Q: The target is the PqqD family protein of the HPr-rel-A system from Neptunomonas qingdaonensis, with this sequence: MCLINMVDDSSSVFYSSVINMSTALVSIFDDMAVVHEPECDKVRVLSKSVVTVLDYLNRGNKAEDQMLELIGKYCLSLSVHEKNQDESKAYLQHLIEQGIIKKLHDSL

The starting minibinder is: SPREEVLELARKLRMEADKIEREAPDPKEGRRLARRLRKLAEILEDYANGLISFEESERRQEELNIAPPNIKPIN

Folding the sequences together gives this model.
Amino acid sequence: MCLINMVDDSSSVFYSSVINMSTALVSIFDDMAVVHEPECDKVRVLSKSVVTVLDYLNRGNKAEDQMLELIGKYCLSLSVHEKNQDESKAYLQHLIEQGIIKKLHDSL
Amino acid sequence: SPREEVLELARKLRMEADKIEREAPDPKEGRRLARRLRKLAEILEDYANGLISFEESERRQEELNIAPPNIKPIN
Repeated sequence: MCLINMVDDSSSVFYSSVINMSTALVSIFDDMAVVHEPECDKVRVLSKSVVTVLDYLNRGNKAEDQMLELIGKYCLSLSVHEKNQDESKAYLQHLIEQGIIKKLHDSL
Repeated sequence: SPREEVLELARKLRMEADKIEREAPDPKEGRRLARRLRKLAEILEDYANGLISFEESERRQEELNIAPPNIKPIN
């Protein structure tokens, strides 16, 4: 098995935003945001840090390692030296359960 | 405290509703969104003050087509 074939395939799991941030109307107040989806007329109140993560997803789907890094950095204020990904995984699962992020399998 | 956190969110939502109503480029849509945020604040206040259950607060939010905010149950 060559070095390329030894790459961790966990990167084949991707995530996307349920919210189309290109069309959503966002109003920031303090550490929170009102996000209005005009197509379905749904309103969400999210933290500003979650909106930041969704903006990254709007530019392209992210692999799991990238998602955990974004969540750790913006939602949990973890330093690069904090190696415990369990909090980031739990937070990611929470966002999926809230219907804000969806998990994609191998169907790029 | 959890109760005070919910009441602070309600206060911030009322302030944001006032701002939206003042500044929205489309006054009709601005008033409509502001009204929904004020109703959300009322629901959260009622919940924090013990007048309705957590589940009832979520039901009322869904009736407004608002996704319930990620708050911890007080009880």

A: Every structure and every effect on binding described here comes from computation rather than experiment.

Q: What does R36H do in the binder's second helix?

A: It is predicted to impair binding severely. The binder's Arg36 forms a salt bridge with the target's Asp41, hydrogen-bonds to that residue's backbone and rests against target Val43. Histidine, shorter and mostly neutral, probably cannot do the same, and the variant has no reliable placement.

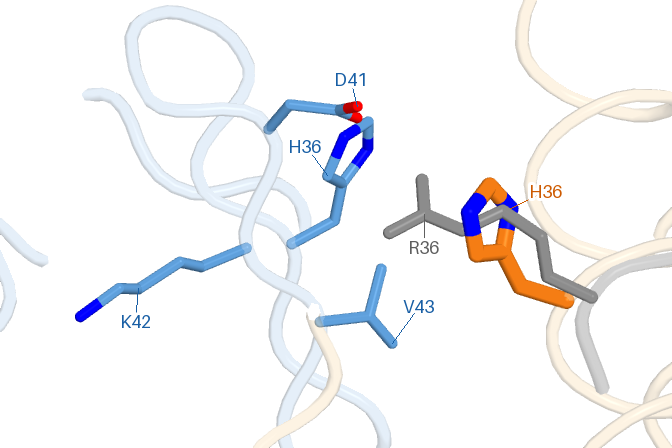
R36H beside target Asp41 and Val43, with the old side chain gray, the new one orange and target residues blue. Throughout, dashed lines are the polar contacts of just the one model drawn; only those that persist from model to model count as bonds in the text.

Q: And L13F/K19S, in the first helix?

A: Computed binding drops sharply. The binder's Leu13 lies against target Phe29 and Val45, while its Lys19 has no steady partner. A phenyl ring may crowd that patch, but the pose is uncertain and the mutations cannot be separated.

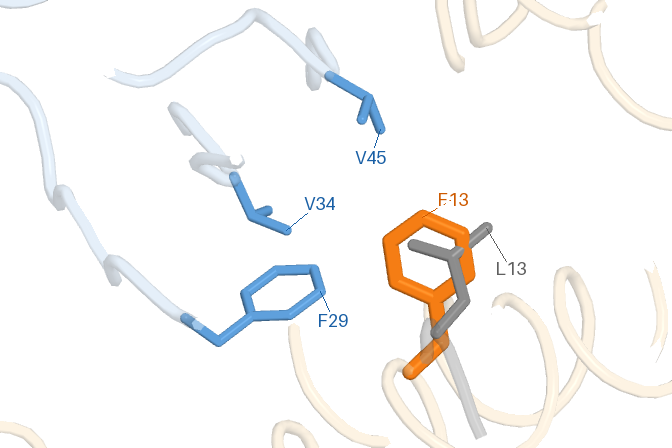
L13F with target Phe29, Val34 and Val45.

Q: How does L33M/N65E fare?

A: It underperforms badly in silico, with no dependable pose. Binder Leu33 only grazes the target. Asn65, in the binder's loop, hydrogen-bonds to the backbones of target Cys40 and Asp41, leans on Lys42 and pairs main chains with Val43. Glutamate lacks asparagine's side-chain hydrogen-bond donor, which may contribute.

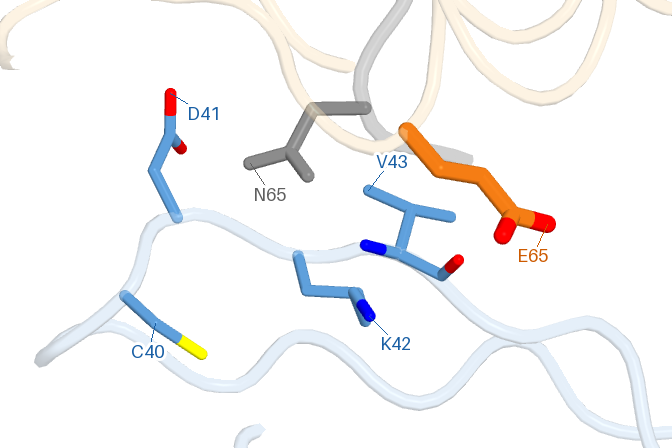
N65E, overlaid on the earlier design's pose, with target Cys40 through Val43.

Q: What about L37F/N65G?

A: The modelled interaction gets much weaker, and the binder's placement is unclear. Glycine removes the Asn65 side chain, while phenylalanine adds bulk where binder Leu37 meets target Val34. Either could be responsible.

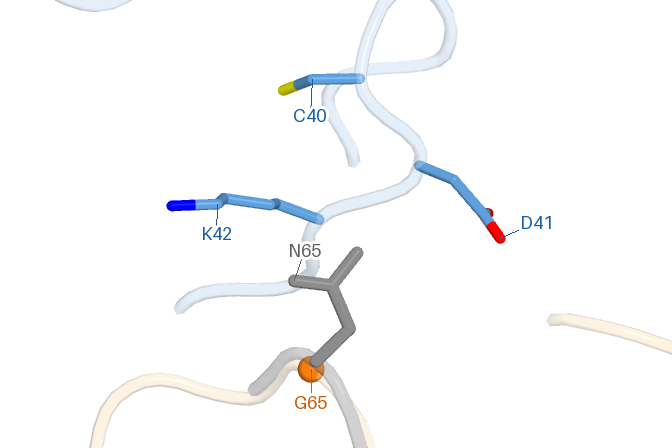
N65G with target Cys40, Asp41 and Lys42.

Q: What comes of E16Q/N65K?

A: Computed binding goes down. The binder's Glu16 hydrogen-bonds to target Ser27 and touches Phe29. Glutamine keeps its size without its charge, and lysine replaces the Asn65 amide with a long cation. No trustworthy pose shows which matters.

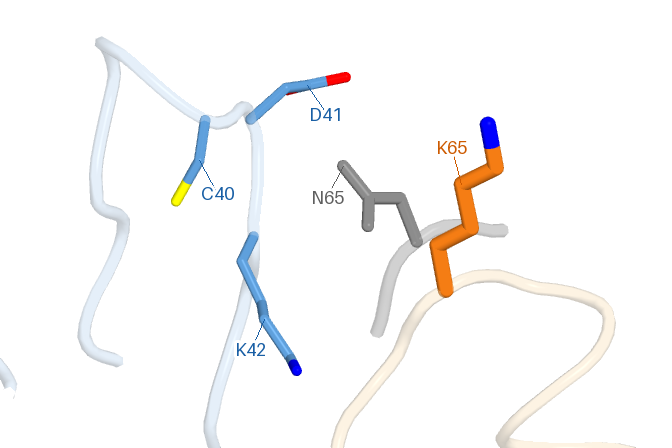
N65K with target Cys40, Asp41 and Lys42.

Q: What does R36D do?

A: It is predicted to destabilize the complex greatly. No convincing pose emerges, but swapping the salt-bridging arginine for an acid would plausibly repel the target's Asp41.

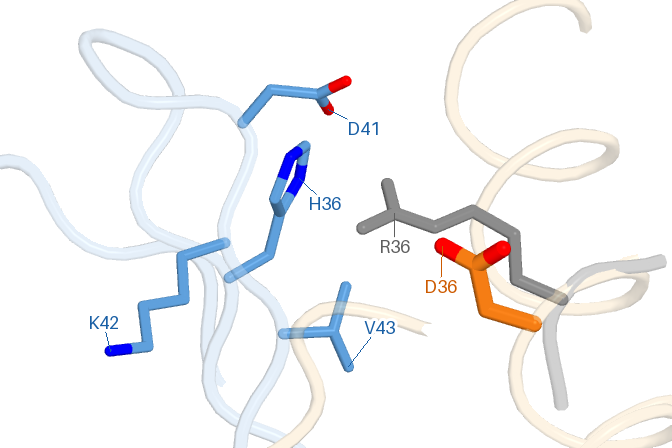
R36D with target His36, Asp41 and Val43.

Q: And E16A?

A: It is predicted to improve binding greatly and becomes the incumbent. Alanine gives up the hydrogen bond to target Ser27 but still touches Phe29. The binder's Lys12 and Leu13 gain contact with target Met32, and its Met15 with Phe29, while a few contacts lapse, including Leu13's with Phe29. A small, helix-favoring residue may let this helix settle against the hydrophobic patch without burying a charge.

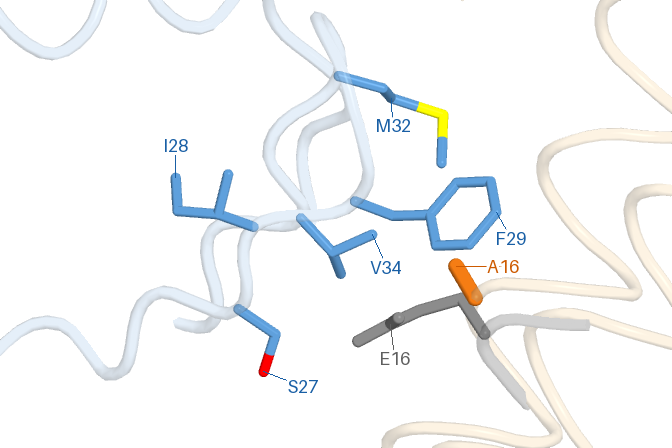
E16A with target Ser27, Phe29, Met32 and Val34.

Q: Building on that, what does L37V/A67N do?

A: It underperforms the incumbent in silico. The binder's residue 37 still touches target Val34, now joined by binder Ile20. Its residue 67 still pairs main chains with target Val43 and rests on Arg44. These contacts do not explain the decline.

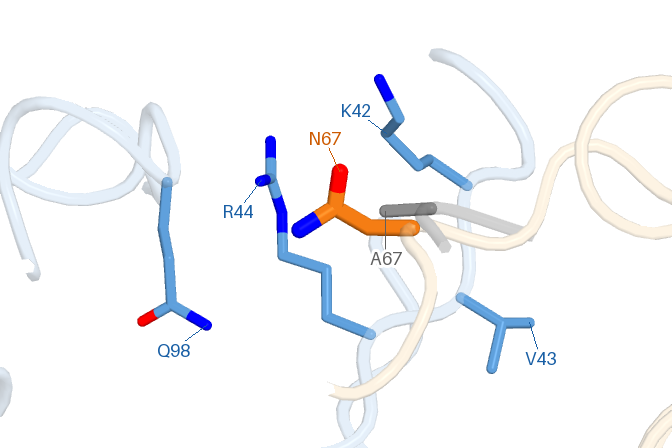
A67N with target Val43 and Arg44.

Q: What happens with L40V/N65Q?

A: The modelled interaction gets weaker. Binder residue 40 loses its faint touch on target Val45. Gln65 keeps the bonds to target Cys40 and Val43 but loses Asp41 and Lys42. The longer amide may fit less well, though both mutations could contribute.

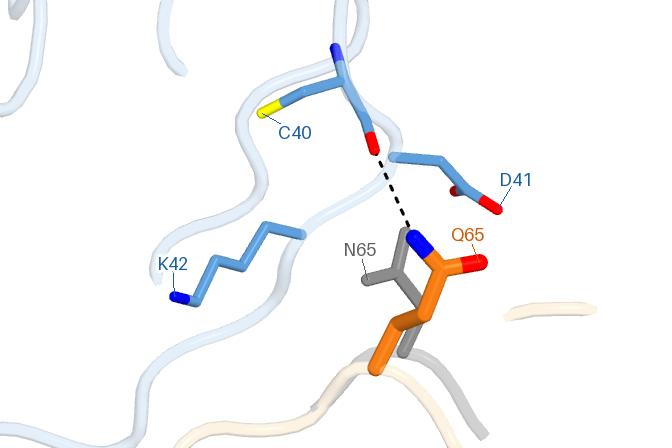
N65Q with target Cys40, Asp41 and Lys42.

Q: How about R36M?

A: Computed binding falls steeply, and the pose becomes uncertain. Methionine is long and flexible, but it can replace neither of arginine's polar links to target Asp41.

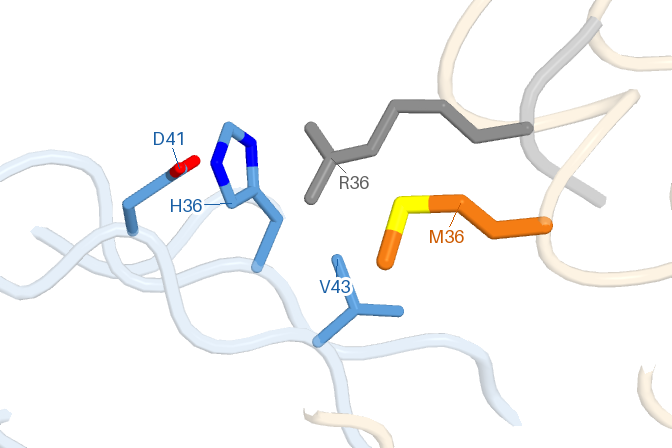
R36M with target His36, Asp41 and Val43.

Q: What does A16Y/N65W bring?

A: It is predicted to impair binding heavily. The binder's Tyr16 hydrogen-bonds to target Ser27 and touches Phe29 and Val34, but its neighbors Met15, Lys19 and Ile20 lose contacts. Binder Trp65 retains only the main-chain pairing with target Val43. The added bulk may disturb either site.

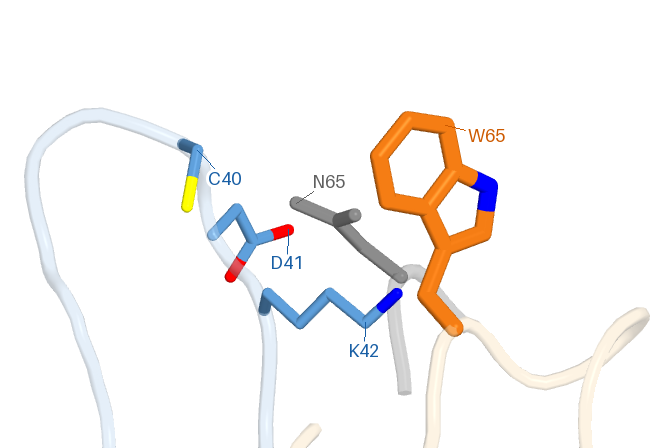
N65W with target Cys40, Asp41 and Lys42.

Q: And N70E, in the binder's loop?

A: Computed binding is essentially unchanged, so the incumbent stays. Glutamate keeps the hydrogen bond to target His94 but loses asparagine's packing against His94 and Gln98. Binder Pro69 gains contact with target Val45, perhaps compensating.

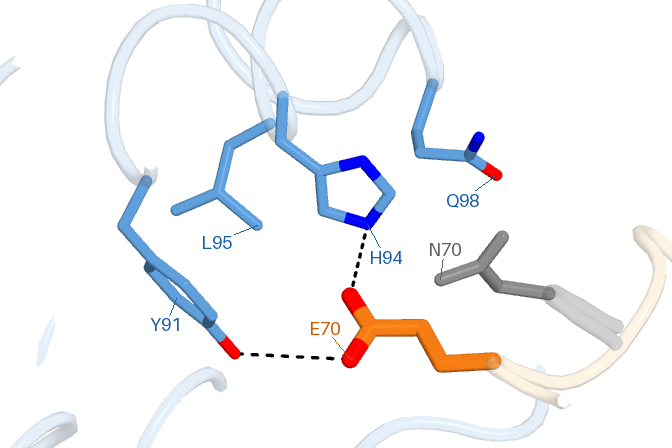
N70E with target His94 and Gln98.

Q: What does R36K do?

A: It underperforms in silico by a wide margin. Lysine keeps both the salt bridge and the backbone hydrogen bond to target Asp41, so the contacts do not account for this. Arginine's flat guanidinium group may offer better geometry than charge alone provides.

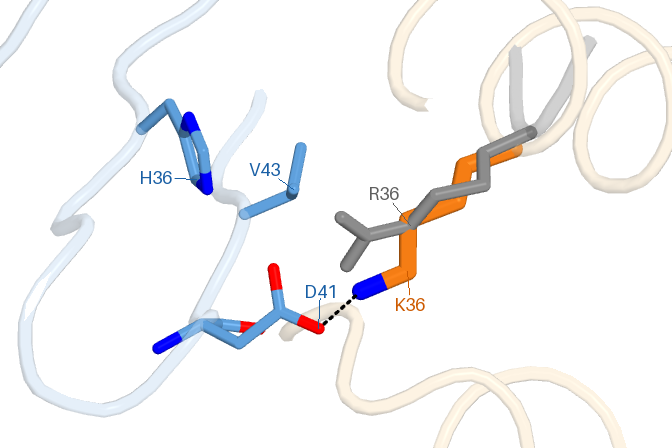
R36K with target His36, Asp41 and Val43.

Q: How does L13E/R36E turn out?

A: It is predicted to destabilize the complex severely, leaving no credible pose. One acid replaces the leucine lying against target Met32 and Val45, and another replaces the partner of target Asp41. Both look unfavorable, but their shares are unknown.

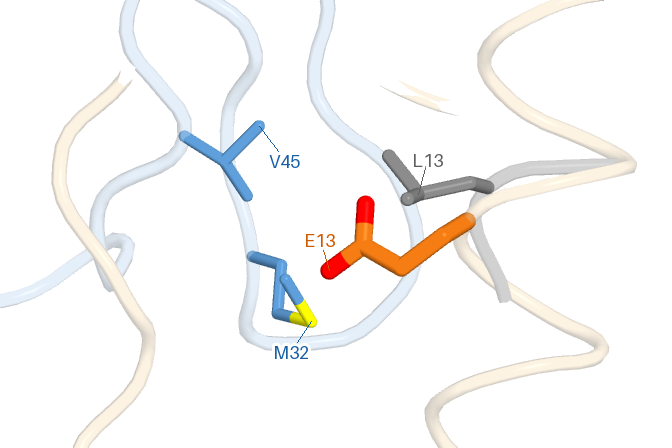
L13E with target Met32 and Val45.

Q: What about R59E/N70D?

A: The modelled interaction gets stronger, making this the incumbent. Binder residue 59, in the third helix, has no steady target contact before or after. Asp70 still hydrogen-bonds to and rests on target His94, though it no longer touches Gln98. A short acid may suit the histidine, or the binder's more negative charge may help; neither mutation is isolated.

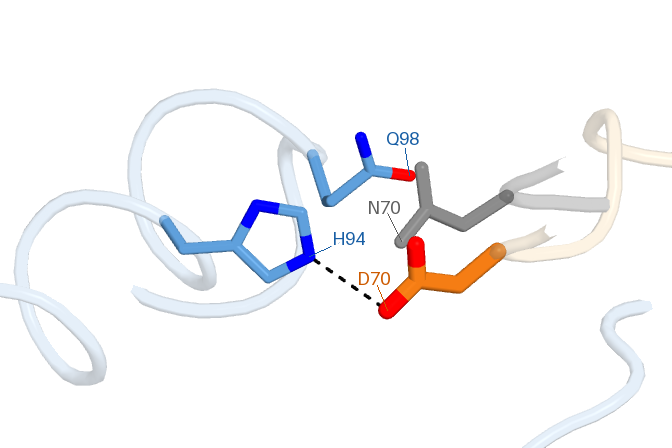
N70D with target His94 and Gln98.

Q: And K19I/Q61M?

A: Computed binding goes up, and both mutations join the incumbent. Binder residue 19 trades a hydrogen bond to the backbone of target Ile28 for packing against Phe29. Binder Ile20 shifts from target Ser27 to Phe29, as binder Lys12 and Met15 leave that ring. Hydrophobic cover for the ring is a plausible reason, although Met61, with no steady target contact, could help indirectly.

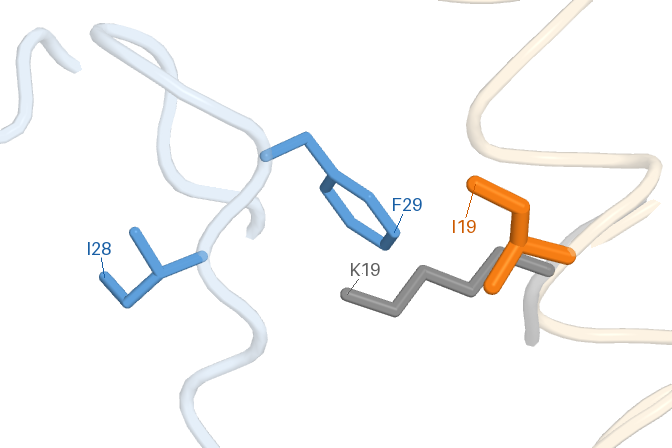
K19I with target Ile28 and Phe29.

Q: What does R36K/D70Q do?

A: It is predicted to impair binding markedly. In the incumbent, Asp70 touches both target His94 and Gln98; glutamine keeps those contacts and adds a hydrogen bond to Gln98. Binder Lys36 retains its links to target Asp41, while binder Ile66 loses target Val43. R36K alone causes a large predicted drop, so it may suffice here.

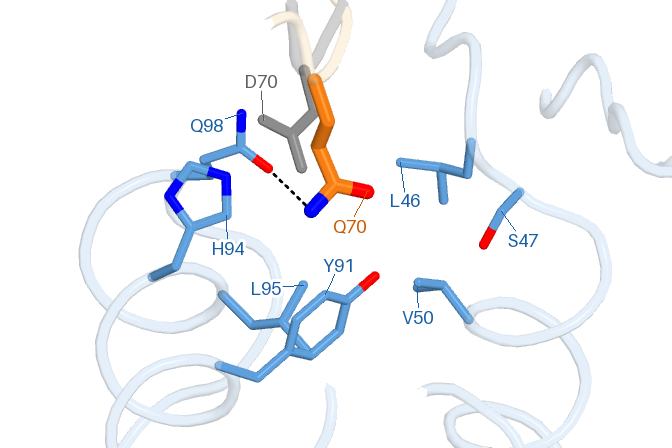
D70Q with target His94 and Gln98.

Q: Which design is best overall?

A: The one carrying E16A/K19I/R59E/Q61M/N70D, which far outperforms the start in silico and has a confidently modelled interface: SPREEVLELARKLRMAADIIEREAPDPKEGRRLARRLRKLAEILEDYANGLISFEESEERMEELNIAPPDIKPIN

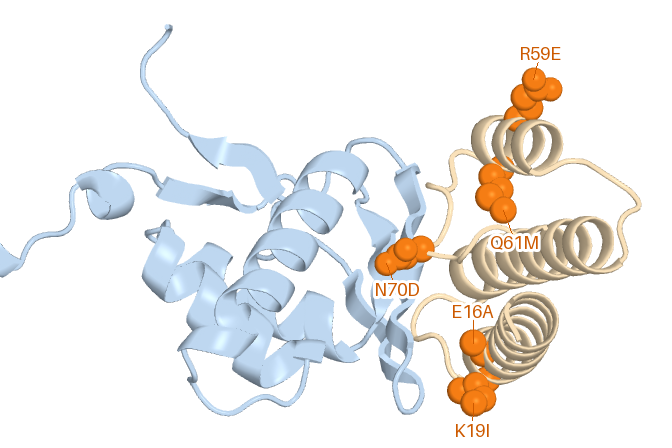
The final complex, with the target pale blue, the binder pale orange and side chains differing from the start as orange spheres.

Q: What does this target want from a binder?

A: The predictions favor nonpolar cover for the target's exposed strands. Binder Ala16, Ile19 and Ile20 meet Phe29, while leucines 13, 33 and 37 cover Met32, Val34, Val43 and Val45. Alanine in place of glutamate at binder position 16 gives the clearest gain.

They also favor positive partners for the target's acids: binder Lys12 for Asp31, and Arg32 and Arg36 for Asp41. Position 36 appears to need arginine specifically, since every replacement, even lysine, does far worse.

In the binder's loop, they favor Asn65 bonding to the backbones of target Cys40 and Asp41, with residues 65 and 67 pairing main chains with Val43. Binder position 70 seems more tolerant, with asparagine, aspartate, glutamate and glutamine all hydrogen-bonding to target His94.

Besides keeping Arg36, the predictions argue against replacing binder Asn65, Leu13 or Leu37, though that evidence comes only from paired mutations.